User: The target is an RNA polymerase sigma-70 region 2 domain-containing protein from Mucilaginibacter, possibly just one domain of it.

Target sequence: MASILLSNDNLLKAIRAKSRVGAEALYDQYAKVLSLAIFRIVRDRELTDTLLEETFHQIWDDAVQYNEHETPLLAWMLGIAKNLALQQTTVIKTETTESVILEFKLA

Starting minibinder: QSALERFKENMPEYRKKMEKMSPDEQANFLIAKMGLSAKDAAKLLERVDDGGAEAAMRIAFEVAGAPFPQ

Where do they meet?

Reply: The binder's second and third helices lie against a largely helical site. Binder I31 rests on target L74 and L78, binder A38 on target Y30, binder A42 on target V33, and binder L45 on target L36, A37 and R40. Target R40 also forms a salt bridge with binder D24 and backbone hydrogen bonds with binder L45 and V48. Binder E46 pairs with target K32 and leans on target L36. All structures and binding outcomes here are computed predictions, not measurements.

User: Each step builds on the best design so far. What does N28Y+A38M do?

Reply: Predicted affinity decreases sharply. Originally, N28 in binder helix 2 grazes target L78, K82 and A107, while A38 in helix 3 sits on target Y30. The variant cannot be placed reliably on the target. The larger side chains may not fit, but neither mutation can be blamed alone.

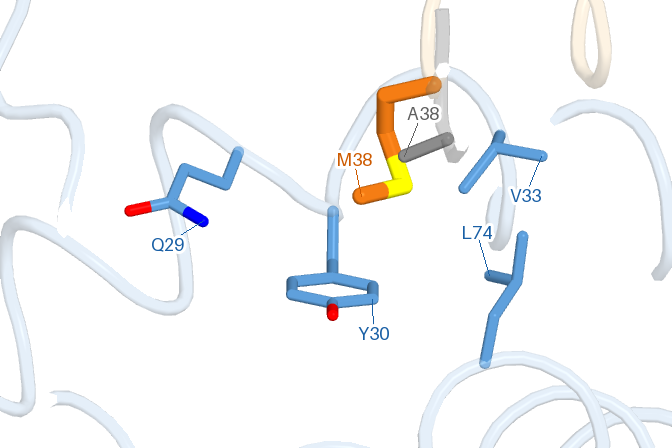
A38M is shown with target Q29, Y30, V33 and L74, with the old side chain gray, the new one orange and target residues blue. Throughout, dashed lines are the polar contacts of just the one model drawn; only those that persist from model to model count as bonds in the text.

User: What about A42M, in helix 3?

Reply: The modelled interface deteriorates. Alanine contacts only target V33, whereas methionine also reaches target K32 and L36, but binder E46 loses its salt bridge to K32. The wider contact apparently does not repay the cost of accommodating this flexible chain.

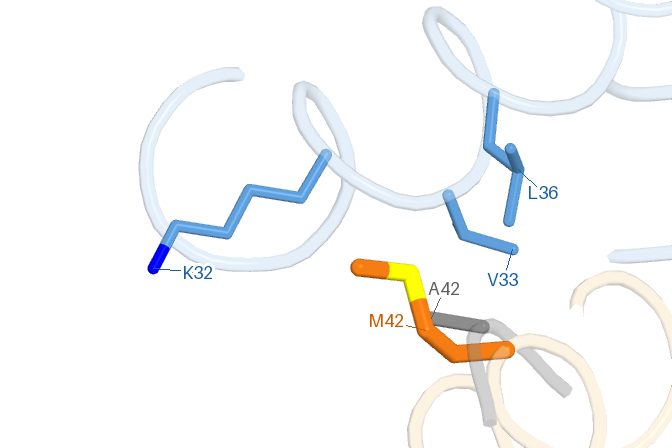
A42M is shown beside target K32, V33 and L36.

User: And E19A, in helix 1?

Reply: Predicted affinity stays about the same, and the mutation is not kept. Neither side chain has a lasting contact with the target. Binder D24 stops packing against target R40, at no evident cost.

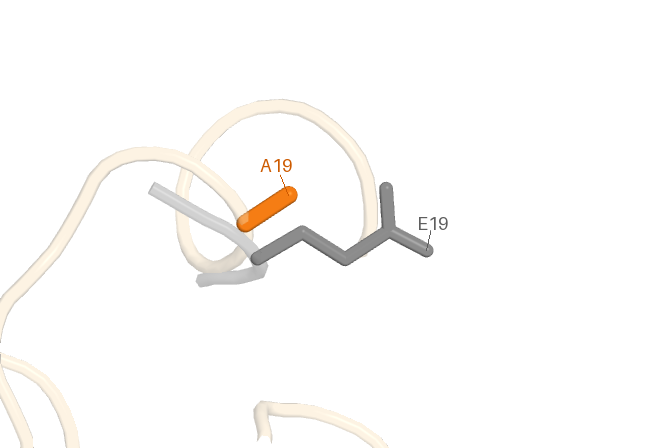
E19A is shown with no target residue near enough to draw.

User: How does A41W+E46M fare?

Reply: The modelled interface deteriorates badly, leaving no dependable binding arrangement. In helix 3, A41 originally brushes target V33 and L74, so tryptophan may lack room. Methionine also removes the charge that paired with target K32. This step cannot separate those effects.

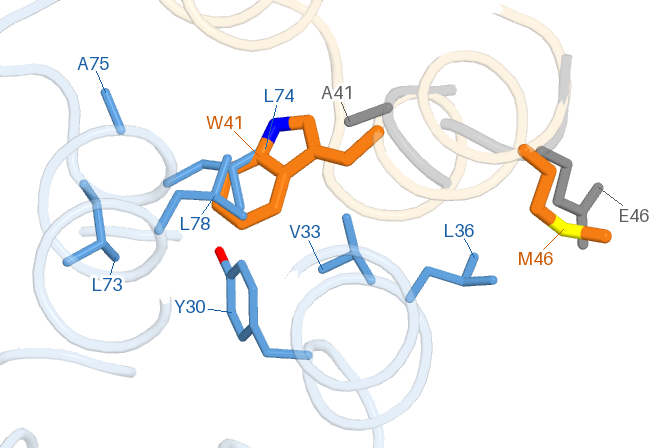
A41W+E46M is laid onto the earlier design's pose, with target Y30, V33, L36, L73, L74, A75 and L78.

User: What happens with A42L?

Reply: There is essentially no change in predicted affinity, so alanine stays. Like methionine, leucine extends the contact from target V33 to K32 and L36, and binder E46 loses its salt bridge. Gain and loss may roughly cancel here.

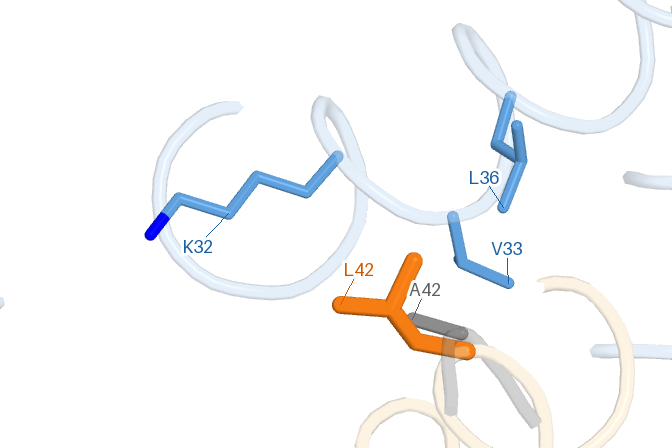
A42L appears with target K32, V33 and L36.

User: And A32L+L45I?

Reply: Predicted affinity decreases. In helix 2, binder A32 skims target P72 and A75, while leucine skims only A75. At binder position 45, isoleucine keeps the contacts with target L36 and R40, including the backbone hydrogen bond, but loses target A37. Branching nearer the backbone may fit less well, although A32L could also contribute.

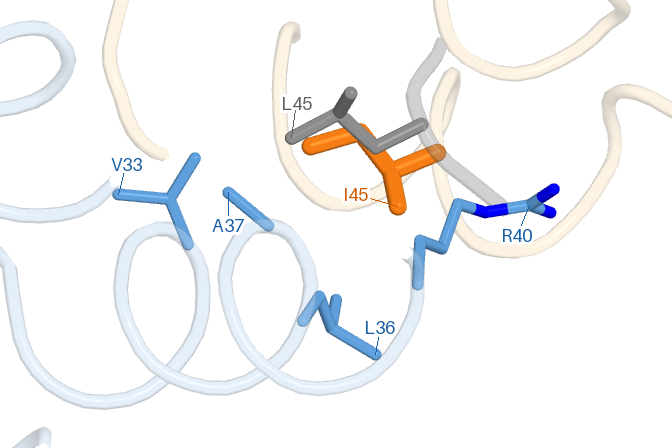
L45I is shown with target V33, L36, A37 and R40.

User: What does A38E do?

Reply: It makes the modelled interface deteriorate. Glutamate keeps alanine's contact with target Y30 and adds target L74, but placing a charge between these largely nonpolar side chains is probably costly.

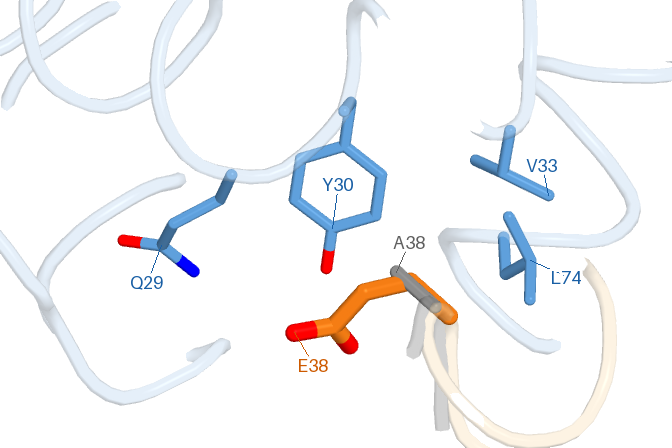
A38E is shown among target Q29, Y30, V33 and L74.

User: And A38G at the same position?

Reply: A large decrease in predicted affinity follows. Alanine's packing against target Y30 gives way to faint contacts with target Y30, V33 and L74. Its methyl group likely matters for the fit, and glycine may also loosen helix 3.

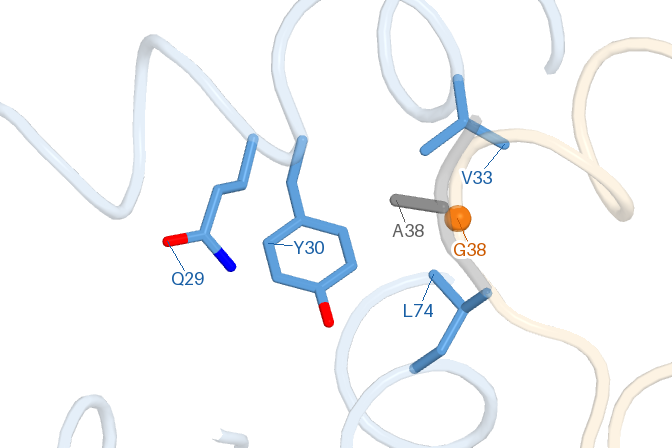
A38G appears with target Q29, Y30, V33 and L74.

User: How about D24A+F29H, both in helix 2?

Reply: The modelled interface deteriorates. Binder D24's packing and salt bridge with target R40 disappear, leaving alanine just brushing target R40 and I41. That is a plausible cause. Binder position 29 has no stable target contact either way, but histidine could affect the binder's own fold.

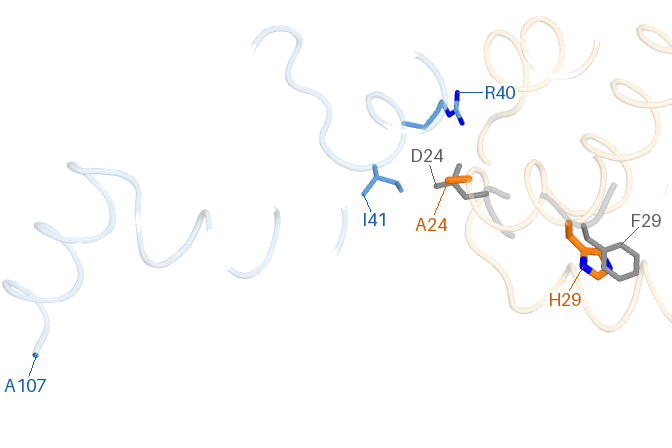
D24A+F29H is shown with target R40, I41 and A107.

User: What does E46R give?

Reply: Predicted affinity decreases. Arginine still rests on target L36, but puts a positive charge beside target K32, where glutamate formed a salt bridge. Repulsion is the likely explanation.

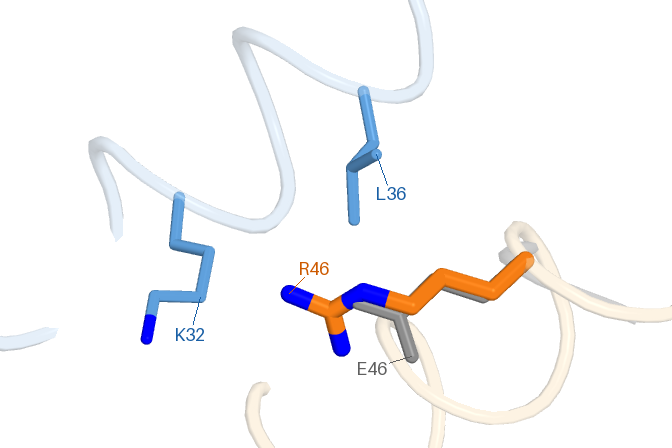
E46R is shown beside target K32 and L36.

User: What about A42Y?

Reply: Predicted affinity increases, making this the best design so far. Tyrosine covers target K32, V33 and L36, where alanine met only V33, although binder E46 loses both its salt bridge and its packing. Methionine and leucine reach the same residues without a gain, so reach alone is no explanation. The flat, rigid ring may fit this surface better.

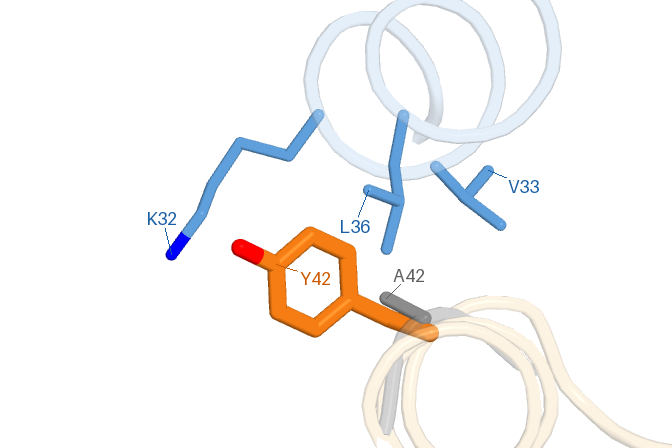
A42Y appears with target K32, V33 and L36.

User: With Y42 carried forward, what does S37I+L45Y do?

Reply: The modelled interface deteriorates severely. Binder loop position 37 only grazes target L74, before and after. Binder Y45 keeps leucine's contacts and adds target V33 and L78, but binder V48 loses its backbone hydrogen bond to target R40. The larger ring may displace the nearby backbone, though its effect is not isolated.

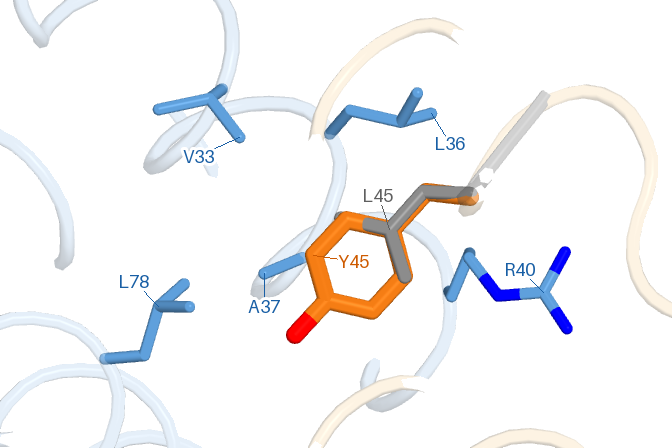
L45Y is shown with target V33, L36, A37, R40 and L78.

User: And A38E+Y42E?

Reply: Predicted affinity decreases steeply. Binder position 38 still meets target Y30, and position 42 still meets target K32, V33 and L36, so the contacts do not explain it. Charged groups may suit this mostly nonpolar patch poorly. A38E was already unfavorable alone, and losing the tyrosine ring probably adds to that.

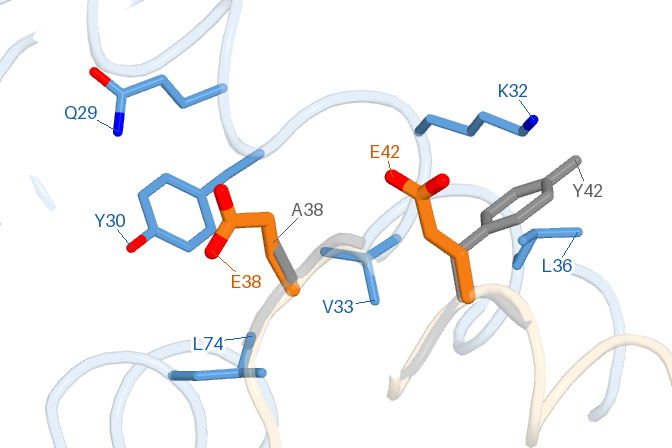
A38E+Y42E is shown with target Q29, Y30, K32, V33, L36 and L74.

User: What happens with L36Y, in the binder's loop?

Reply: The modelled interface deteriorates. Both leucine and tyrosine make only glancing contact with target L74, which leaves the cause unclear.

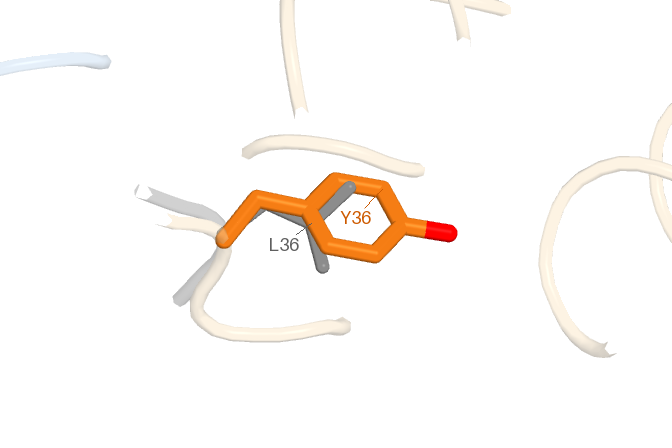
Binder L36Y is shown with no target residue close enough to draw.

User: How does N28Q+A38P fare?

Reply: The modelled interface improves, and both mutations are kept. Binder Q28 retains light contact with target L78 and K82 and extends it to A75 and G79. Binder P38 rests on target Y30, as alanine did. Glutamine's reach may help, or proline may steady the start of helix 3, but neither can be credited separately.

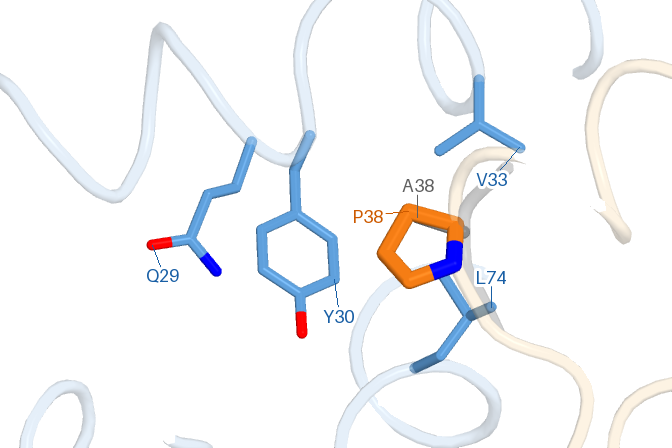
A38P is shown with target Q29, Y30, V33 and L74.

User: What does G35E do?

Reply: Predicted affinity increases, so it is carried forward. Glycine in this binder loop has no consistent target contact, whereas glutamate lies against target P72. Its methylene groups plausibly supply the packing while its charge stays in water.

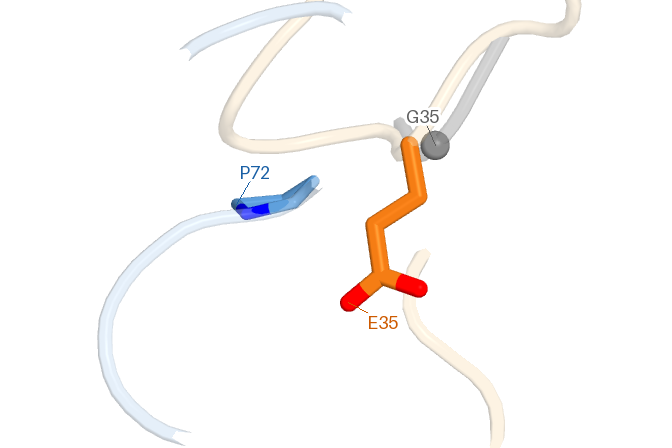
G35E is shown beside target P72.

User: Which design is best overall?

Reply: The one carrying N28Q+G35E+A38P+A42Y. Its predicted affinity increases greatly over the start, and its interface is modelled with confidence.

Final sequence: QSALERFKENMPEYRKKMEKMSPDEQAQFLIAKMELSPKDAYKLLERVDDGGAEAAMRIAFEVAGAPFPQ

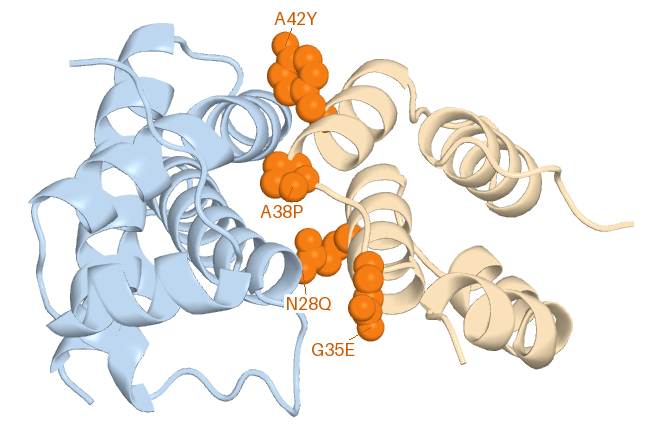
The final complex is shown with the target pale blue, the binder pale orange and side chains that differ from the start as orange spheres.

User: So what does this target want from a binder?

Reply: The predictions favor a closely fitted, largely nonpolar center: binder I31 on target L74 and L78, binder L45 on target L36, A37 and R40, and tyrosine at binder position 42 across target K32, V33 and L36. Against target Y30, binder position 38 suits a compact side chain such as alanine or proline.

Around that center, the favored design holds target R40 through a salt bridge from binder D24 and backbone hydrogen bonds from binder L45 and V48. Binder D24 also makes a backbone hydrogen bond with target K82, binder Q28 hydrogen-bonds to the backbone of target A75, and binder E35 covers target P72. The salt bridge to target K32 appears dispensable with binder Y42 present.

In the binder, the predictions disfavor glycine or glutamate at 38, methionine at 42, arginine at 46 and tyrosine at 36. Bulky residues at 28, 38 or 41, glutamate at 42, and replacements for D24 or L45 also warrant caution, though that evidence comes only from paired mutations. Touching more of this target does not by itself raise predicted affinity.